# Antibody mutations at the cysteine loop and adjoining helix of CopZ

A histidine flanked by cysteines marks the site examined here on copper resistance protein CopZ from Pseudomonadota. It lies near the start of a helix that continues through small alanines and a lysine to a glutamate. The binder is an antibody Fv. All structures and outcomes described here come from computation, and none has been measured.

Target sequence: MPTFDVRGMTCGHCVKAVTASIHELDPAARVDVDLAGGVVKVESDRPAEAIANAIVEAGYEARPVS

Starting design: VH: QVQLQESGPGLVKPSETLSLTCTVSGGSISSSGYAWGWIRQPPGKGLEWIGSIYYQGISDYNPSLKSRVTISVDTSKNQFSLKMNSMTAADTAVYYCARDRHRRGGGPGGGVYFFFDYWGQGTLVTVSS VL: QSALTQPPSVSGAPGQRVAISCTGSSAVFGGGNYIHWYQQLPRTAPKLLIYGSSERPSGVPDRFSGSQSGTSASLVITGLQPEDEADYFCQSIDRDIDADVFGTGTKVTVL

Structure prediction before any mutation:
């Protein structure tokens, strides 16, 4: 399950924005956001780099970590 | 330039459901990086955020209203909508739709922040028997 | 109830400076949060005036400026003009409830 370190998520609105951006790439993705930890886990068949780019397009910094 | 216009009934009976639609023109509701929000203002009073929705169907609601509010999107019509159940006199207000935009902050610690950059003209909804 | 408090009114003569405060709890002001400002002319919709605490959208005159410090933010209007007579609202997010919140509003009167 691809995991991403995400910076810039400061509130619950950020969870929704990140989820929406990932669903733009893969509508079937399951997205789990740990807001306090700055960690996003994504169940998707898409490459980790594409998912990271979707998070970056939402205005956050993202790095794959697994 | 993006424009927003509210439409719907101006009069709602107590206990009934309010249904409003916002039509977006001069741009696509499916644009990346925006949400579409509803805000209301009782006459002579301040502003209250009701909720916002992304075109993918991801919604975000004011907890004080969440139990009776549904926001939905119809991308084929370039519209989003508000339904609010169990209306009372306290719900009499001007209802605005607005584009909910976000930007990355440049200060220490960074962060993404959210604000409403374009607003509809508003529509008065009166709740009266 | 609003998590952001503003004075109900301020006034100034044409050409003068007025300042509008927006104060709130650490749920709004903590963690590097940002404050936005809206101008609402009589019987019109709000219009974005300042975002990100100090940024002006295109078309907003530089006599409007915003700043933030501690649990307070401020909107300053210099060179006050008759067309500035309006209601002004601050806005941010309340992190305790994850909701956008608006300030109580300030009526600016030009004398």
């Amino acid at each position: 399950m691809p995991t991403f370190d995400v910076r810039g998520m400061t509130c619950g609105h950020c969870v929704k924005a990140v989820t929406a951006s990932i669903h733009e790439l893969d509508p079937a993705a399951r997205v789990d956001v740990d807001l306090a930890g700055g960690v996003v886990k994504v169940e998707s068949d898409r490459p980790a780099e594409a998912i990271a780019n979707a998070i970056v397009e939402a205005g956050y910094e993202a790095r794959p970590v697994s | 330039q993006v424009q927003l216009q509210e439409s719907g009934p101006g009069l709602v009976k107590p206990s009934e459901t309010l249904s409003l639609t916002c039509t977006v023109s001069g741009g696509s509701i499916s644009s990346s990086g925006y949400a579409w929000g509803w805000i209301r203002q009782p006459p002579g009073k301040g502003l209250e955020w009701i909720g916002s929705i992304y075109y993918q169907g991801i919604s975000d609601y004011n907890p004080s209203l969440k139990s009776r509010v549904t926001i939905s999107v119809d991308t084929s019509k370039n519209q989003f909508s508000l339904k609010m159940n169990s209306m009372t006199a306290a719900d009499t207000a001007v209802y605005y739709c607005a584009r909910d935009r976000h930007r990355r902050g440049g200060g220490p610690g960074g962060g993404v922040y959210f604000f409403f950059d374009y607003w509809g003209q508003g529509t008065l909804v009166t709740v009266s028997s | 109830q609003s998590a952001l408090t503003q004075p109900p009114s301020v006034s100034g003569a044409p050409g003068q400076r007025v300042a509008i405060s927006c104060t709130g709890s650490s749920a709004v002001f903590g963690g590097g949060n940002y404050i936005h400002w809206y101008q609402q002319l009589p019987r019109t919709a709000p219009k974005l005036l300042i975002y990100g605490s100090s940024e002006r959208p295109s078309g907003v005159p530089d006599r409007f400026s915003g700043s933030q410090s501690g649990t307070s933010a401020s909107l300053v209007i210099t060179g006050l003009q008759p067309e500035d007579e309006a209601d002004y609202f601050c806005q941010s997010i309340d992190r305790d409830i994850d909701a956008d919140v608006f300030g109580t509003g300030t009526k600016v009167t030009v004398l």

Numbering is sequential along each chain and follows no antibody scheme. Binder residues carry the prefix VH or VL, and unprefixed residues belong to the target. Initially, CDR-H2 lies along the helix from H13 to E24, CDR-H3 reaches A58 through E61, and CDR-L3 covers C11 through H13. Each round is compared with the reference, the best design up to that point.

## 1. VH G111T and VL I93T

VH G111T with VL I93T improves predicted binding, and the variant becomes the reference. In CDR-H3, the glycine only grazes G8 and T10, whereas threonine supplies a side chain that rests against T10. In CDR-L3, the smaller, more polar VL T93 keeps the isoleucine's contacts with C11 and H13. Elsewhere, VL R95 gains contact with T10 and VH V112 leaves G59. Better coverage of T10 may explain the gain, although the mutations are not tested separately.

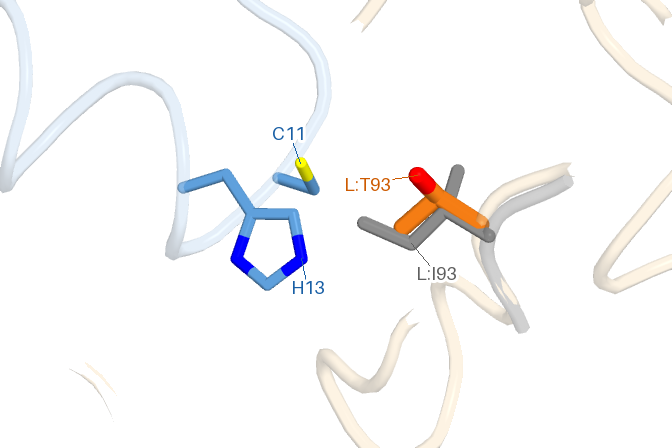
VL I93T beside C11 and H13, with the old side chain in gray, the new one in orange and target residues in blue. In every panel, a dashed line is a polar contact in that particular model; the text goes by what most predictions agree on, which may be fewer bonds.

## 2. VH H102R and VL A99E

Predicted binding is improved by VH H102R and VL A99E, and both are carried into the new reference. The CDR-H3 arginine preserves the histidine's hydrogen bond to the A58 backbone and also lies against A17 and A58, plausibly because its long aliphatic stem suits these small nonpolar residues. VL 99 only brushes H13 as either alanine or glutamate. VH D60 adds packing against H13, while VL T93 loses C11. The contacts point toward the arginine, but a contribution from the glutamate remains possible.

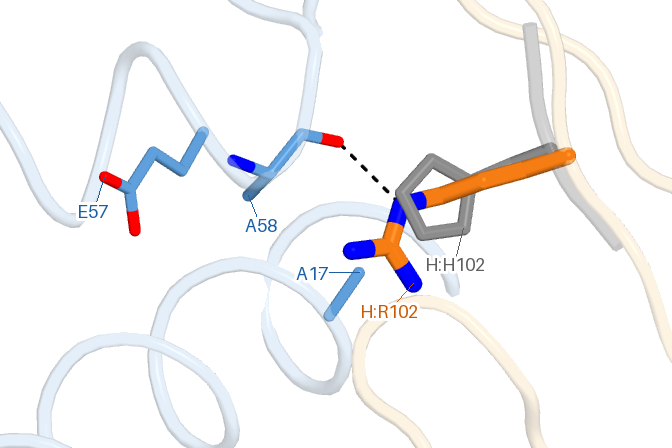
VH H102R with target residues A17, E57 and A58.

## 3. VH S32K and VH R102H

Combining VH S32K with the reversion VH R102H reduces predicted binding. In CDR-H1, lysine trades the serine's hydrogen bond to E24 for side-chain contact with E24 and a salt bridge to E57. The histidine keeps the bond to the A58 backbone but lacks the arginine's packing against A17 and A58. The new charge pair appears insufficient to offset these losses.

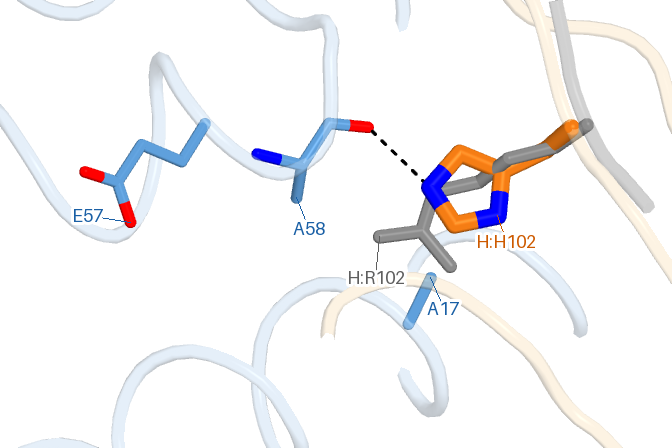
VH R102H near A17, E57 and A58.

## 4. VH R102P and VL D98T

With VH R102P and VL D98T, predicted binding is greatly reduced, and the complex cannot be placed reliably. In the reference, VH R102 bonds to the A58 backbone, while VL D98 in CDR-L3 touches C11 and G12 and bonds to the G12 backbone. Proline has no hydrogen-bond donor and restricts the loop, and threonine removes the carboxylate. Either change could be responsible.

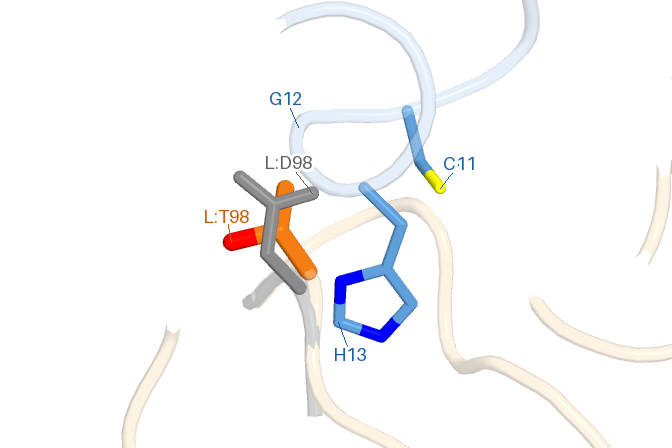
VL D98T overlaid on the reference pose, with C11, G12 and H13.

## 5. VH Y54A and VH G109D

VH Y54A and VH G109D produce a large reduction in predicted binding. The CDR-H2 tyrosine spreads over K16, A17 and A20, whereas alanine hardly reaches even A20. VH 109 in CDR-H3 has no lasting target contact before or after, and VH D60 gains a salt bridge to K16. Losing aromatic cover over the helix is the likelier cause, though replacing glycine could also disturb the loop.

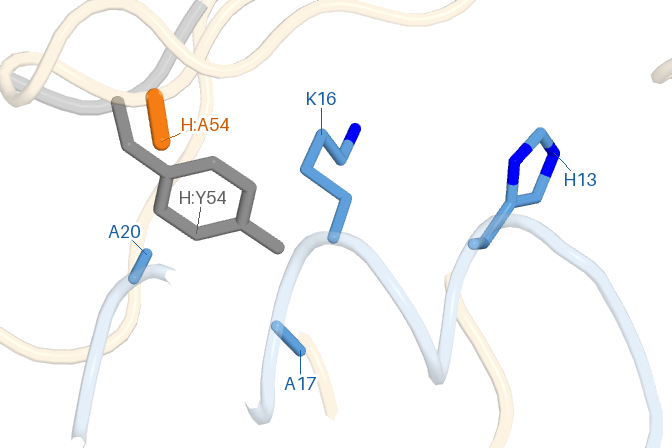
VH Y54A alongside H13, K16, A17 and A20.

## 6. VH S59F and VH F114Y

The pair VH S59F and VH F114Y sharply reduces predicted binding and leaves no dependable model of the complex. VH S59 in CDR-H2 bonds to K16 through its backbone, so a bulky ring there may act indirectly. VH F114 in CDR-H3 sits against H13, C14 and A17, where an added hydroxyl might be hard to accommodate.

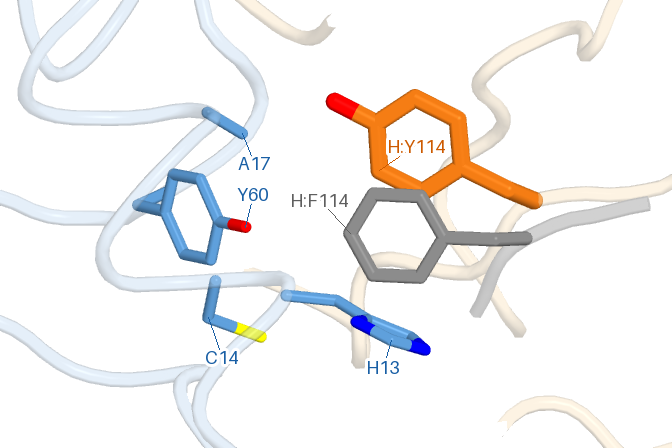
VH F114Y superimposed on the reference pose, with H13, C14, A17 and Y60.

## 7. VH S32D and VL T93R

For VH S32D with VL T93R, predicted binding is strongly reduced, and the binding geometry becomes uncertain. Aspartate puts a negative charge where serine hydrogen-bonds to E24, which probably causes repulsion. Arginine introduces a long, charged side chain where the compact threonine meets H13, and may crowd the site.

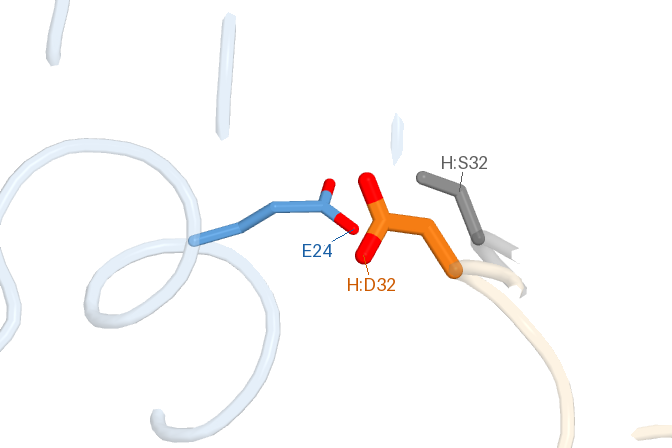
VH S32D placed on the reference pose next to E24.

## 8. VH R104N and VH F114Y

VH R104N together with VH F114Y greatly reduces predicted binding. The CDR-H3 arginine's packing and salt bridge with E61 give way to an asparagine hydrogen bond to the G59 backbone. Tyrosine bonds to Y60 but no longer makes the phenylalanine's contacts with H13, C14 and A17. VH Q56 also loses H23, and VL D98 loses packing against G12. The new hydrogen bonds seem a poor substitute for the charge pair and nonpolar fit.

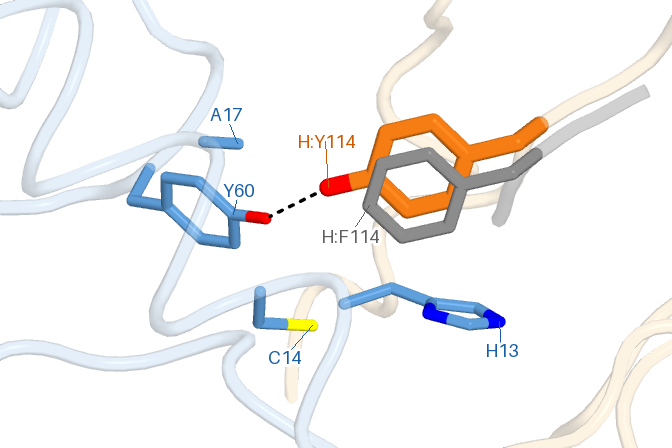
VH F114Y among H13, C14, A17 and Y60.

## 9. VH I58M and VL R95W

A large reduction in predicted binding follows VH I58M and VL R95W. In CDR-H2, methionine meets K16, T19 and A20, just as isoleucine does. In CDR-L3, tryptophan touches T10 where arginine touches C11. VH Q56 loses H23 and VL T93 loses H13, while VH D60 forms a salt bridge to K16. These shifts suggest a subtly altered fit but do not readily explain so large an effect.

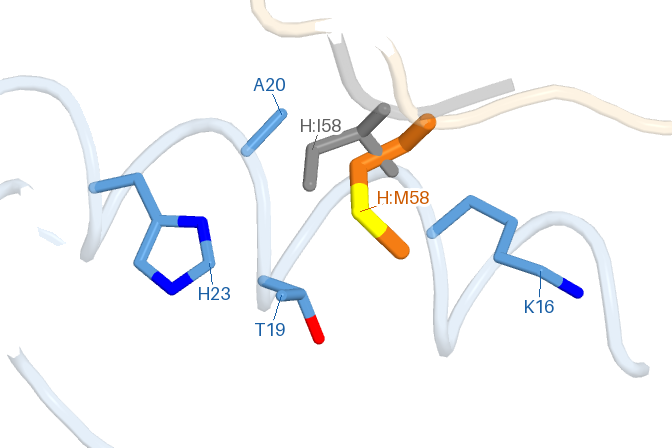
VH I58M with K16, T19, A20 and H23.

## 10. VH I58Y and VH F114Q

VH I58Y and VH F114Q leave predicted binding much reduced, with no trustworthy placement of the antibody. Both replace hydrophobic residues facing the helix. Tyrosine may be too large for the isoleucine's place over K16, T19 and A20, and polar glutamine cannot offer the flat ring that covers H13, C14 and A17.

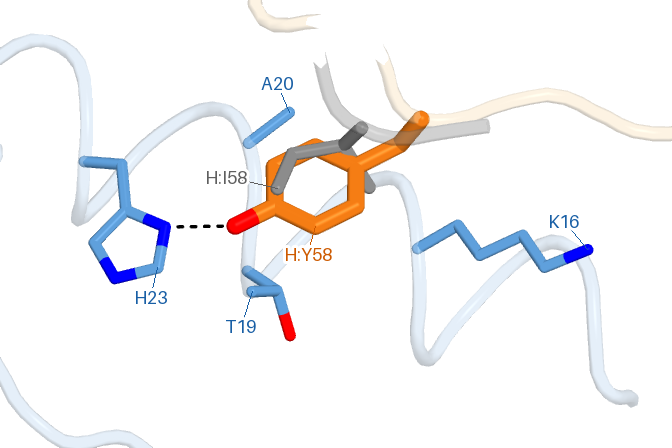
VH I58Y near K16, T19, A20 and H23.

## 11. VH Y54W and VL R95D

Predicted binding is heavily reduced by VH Y54W with VL R95D, and the model settles on no reliable arrangement. Tryptophan keeps an aromatic ring but may not fit the tyrosine's space over K16, A17 and A20. Aspartate shortens the side chain that reaches C11 and reverses its charge in an already acidic CDR-L3.

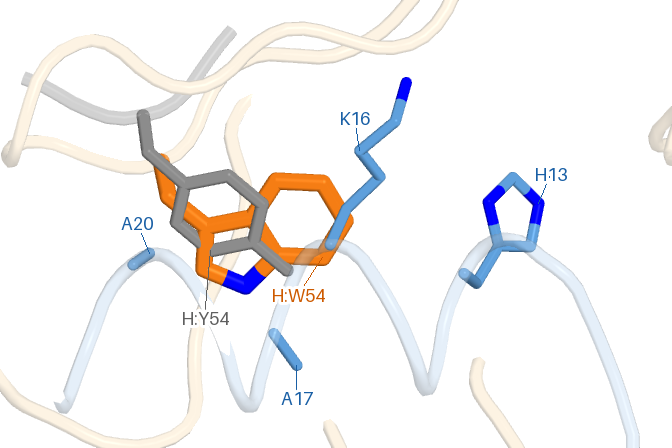
VH Y54W beside H13, K16, A17 and A20.

## 12. VH S32A and VH R102H

VH S32A paired with VH R102H reduces predicted binding. Alanine has no hydroxyl to bond with E24 and makes only glancing contact. Histidine again retains the bond to the A58 backbone without the packing against A17 and A58. Agreement with rounds 2 and 3 supports a preference for arginine, although VH S32 also changes in both reversions.

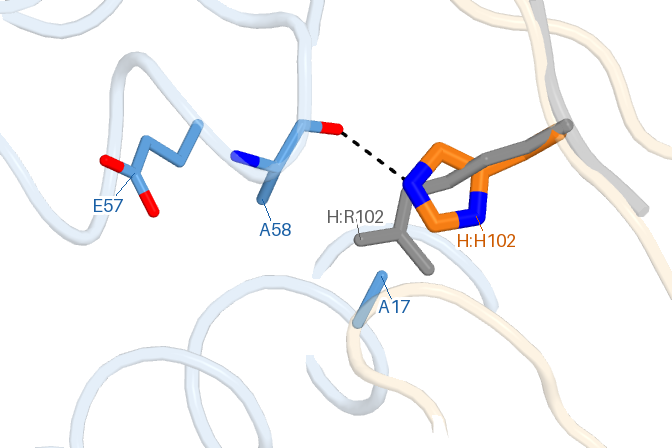
VH R102H shown with A17, E57 and A58.

## 13. VH S59R and VH V112L

Introducing VH S59R and VH V112L reduces predicted binding by a wide margin. The backbone bond from VH 59 to K16 persists. In CDR-H3, leucine keeps the valine's backbone-to-backbone bond with G8 and its contact with Y60, and adds G59. The contacts therefore do not explain the outcome, though placing arginine near the positive K16 could be unfavorable.

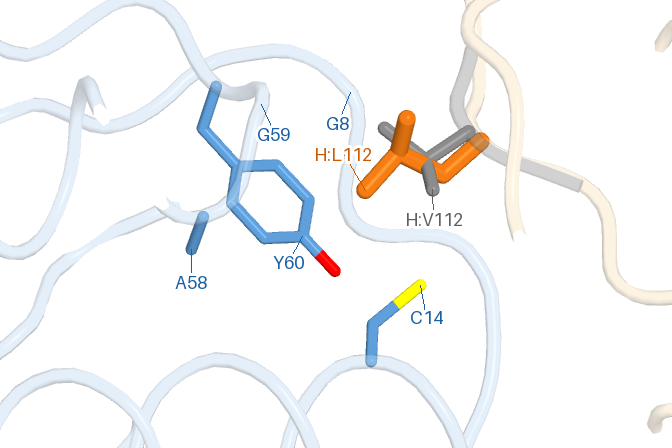
VH V112L with G8, C14, A58, G59 and Y60.

## 14. VH R104F and VH V112L

With VH R104F and VH V112L, predicted binding is greatly reduced. Phenylalanine gives up the E61 salt bridge and settles against C14, A17, G59 and Y60. Leucine loses the G8 bond and Y60 contact, only skimming T10, C11 and C14, and VH R102 loses its hold on A17 and A58. Since leucine keeps its contacts in round 13, the phenylalanine probably drives this rearrangement of CDR-H3.

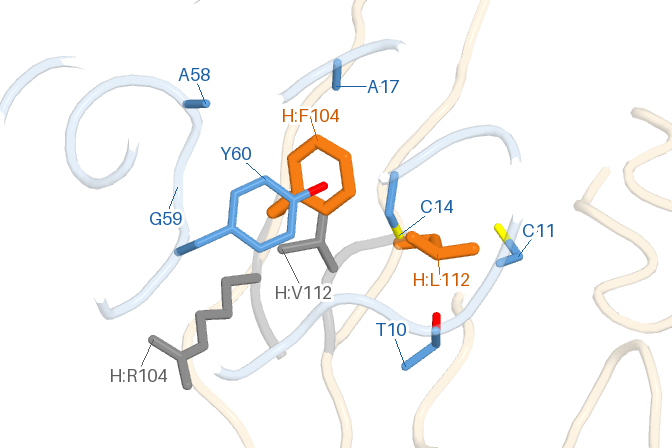
VH R104F and VH V112L with T10, C11, C14, A17, A58, G59 and Y60.

## 15. VL R95K and VL D100G

The CDR-L3 mutations VL R95K and VL D100G sharply reduce predicted binding, and the complex is poorly defined. Lysine conserves the charge of the arginine that meets C11. Glycine removes the aspartate side chain that lies against H13 and hydrogen-bonds to it. This is the more drastic chemical change and the likelier cause, though it is not isolated.

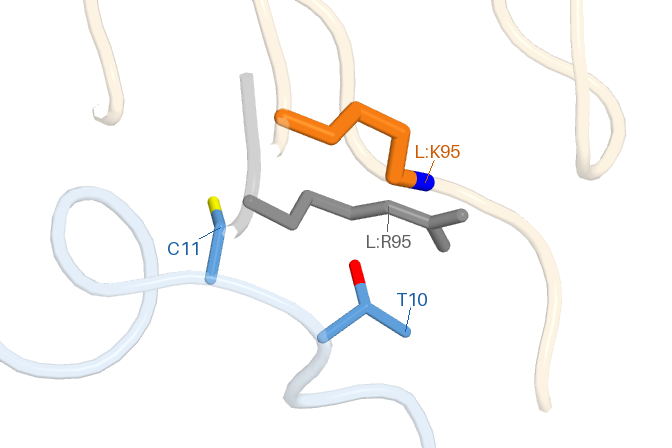
VL R95K near T10 and C11.

## 16. VH D60N and VH R102I

VH D60N with VH R102I gives greatly reduced predicted binding and no credible bound structure. VH D60 in CDR-H2 hydrogen-bonds to H13 and rests against H13 and K16. Asparagine has a similar shape but lacks the negative charge that should suit these neighbors. Isoleucine offers nonpolar surface but no side-chain donor for the A58 backbone.

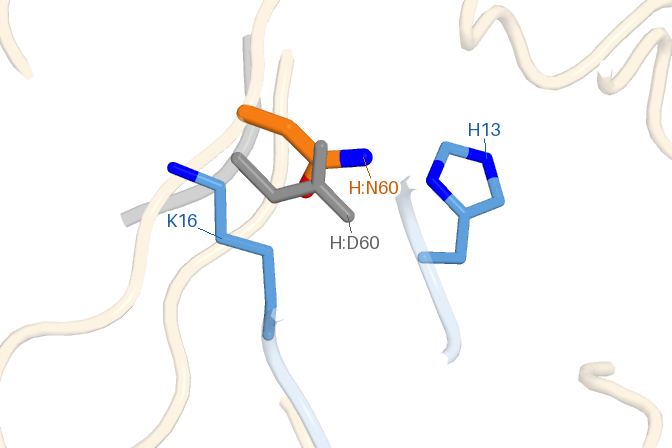
VH D60N overlaid on the reference pose, with H13 and K16.

## 17. VH Y55F and VH S59T

Predicted binding is essentially unchanged by VH Y55F and VH S59T in CDR-H2, so the reference is retained. Phenylalanine replaces the tyrosine's hydrogen bond to E24 with ring contact, and VH Q56 also comes against E24. Threonine preserves the backbone bond to K16. The tyrosine hydroxyl appears dispensable, unless the mutations offset each other.

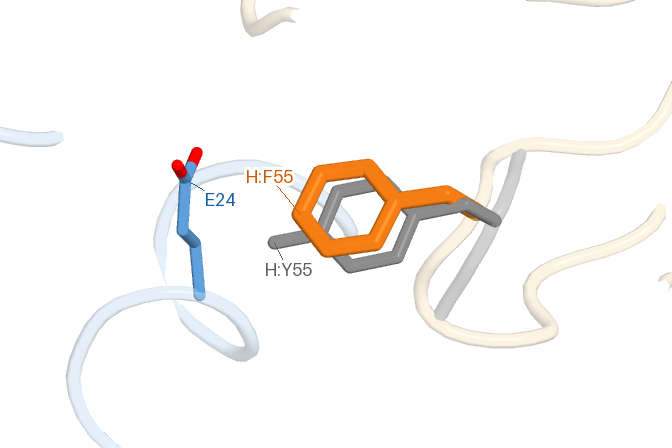
VH Y55F next to E24.

## Final design and requirements of the site

The best design is the variant from round 2, carrying VH G111T, VH H102R, VL I93T and VL A99E. Its predicted binding is improved over the starting design, and its interface is modelled with confidence.

Final design: VH: QVQLQESGPGLVKPSETLSLTCTVSGGSISSSGYAWGWIRQPPGKGLEWIGSIYYQGISDYNPSLKSRVTISVDTSKNQFSLKMNSMTAADTAVYYCARDRRRRGGGPGGTVYFFFDYWGQGTLVTVSS VL: QSALTQPPSVSGAPGQRVAISCTGSSAVFGGGNYIHWYQQLPRTAPKLLIYGSSERPSGVPDRFSGSQSGTSASLVITGLQPEDEADYFCQSTDRDIDEDVFGTGTKVTVL

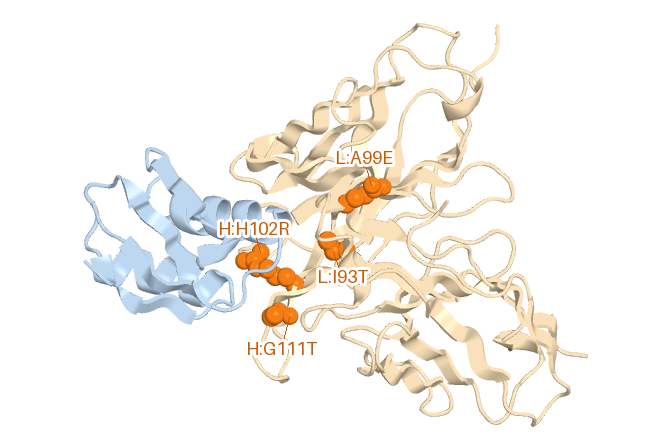
The final complex, with the target in pale blue, the binder in pale orange and side chains that differ from the start as orange spheres.

Because mutations come in pairs, the preferences at single positions are inferences. Along the helix, the predictions favor well-fitted aromatic and hydrophobic side chains: VH F114 over H13, C14 and A17, and VH Y54 and VH I58 over the face around K16 and A20. Around H13, they favor hydrogen-bonding aspartates at VH 60 and VL 100 and a compact threonine at VL 93, with framework VH W49 also in contact.

At the cysteine loop, the favored design places VH T111 against T10, VL R95 against C11, and VL D98 at the G12 backbone, while VH V112 bonds to G8 and meets Y60. On the other flank, the predictions favor arginines at VH 102, for A17 and A58, and at VH 104, for E61. Near E24, serine is preferred at VH 32, whereas tyrosine or phenylalanine appears acceptable at VH 55. Serine or threonine suits VH 59.

The predictions argue against resizing the side chains that cover the helix, adding polarity at VH 114 or bulk at VH 59, placing an acid beside E24, and removing the carboxylates around H13 or the salt bridge to E61. New contacts alone are a weak guide, since several variants gain a hydrogen bond or salt bridge while their predicted binding is reduced.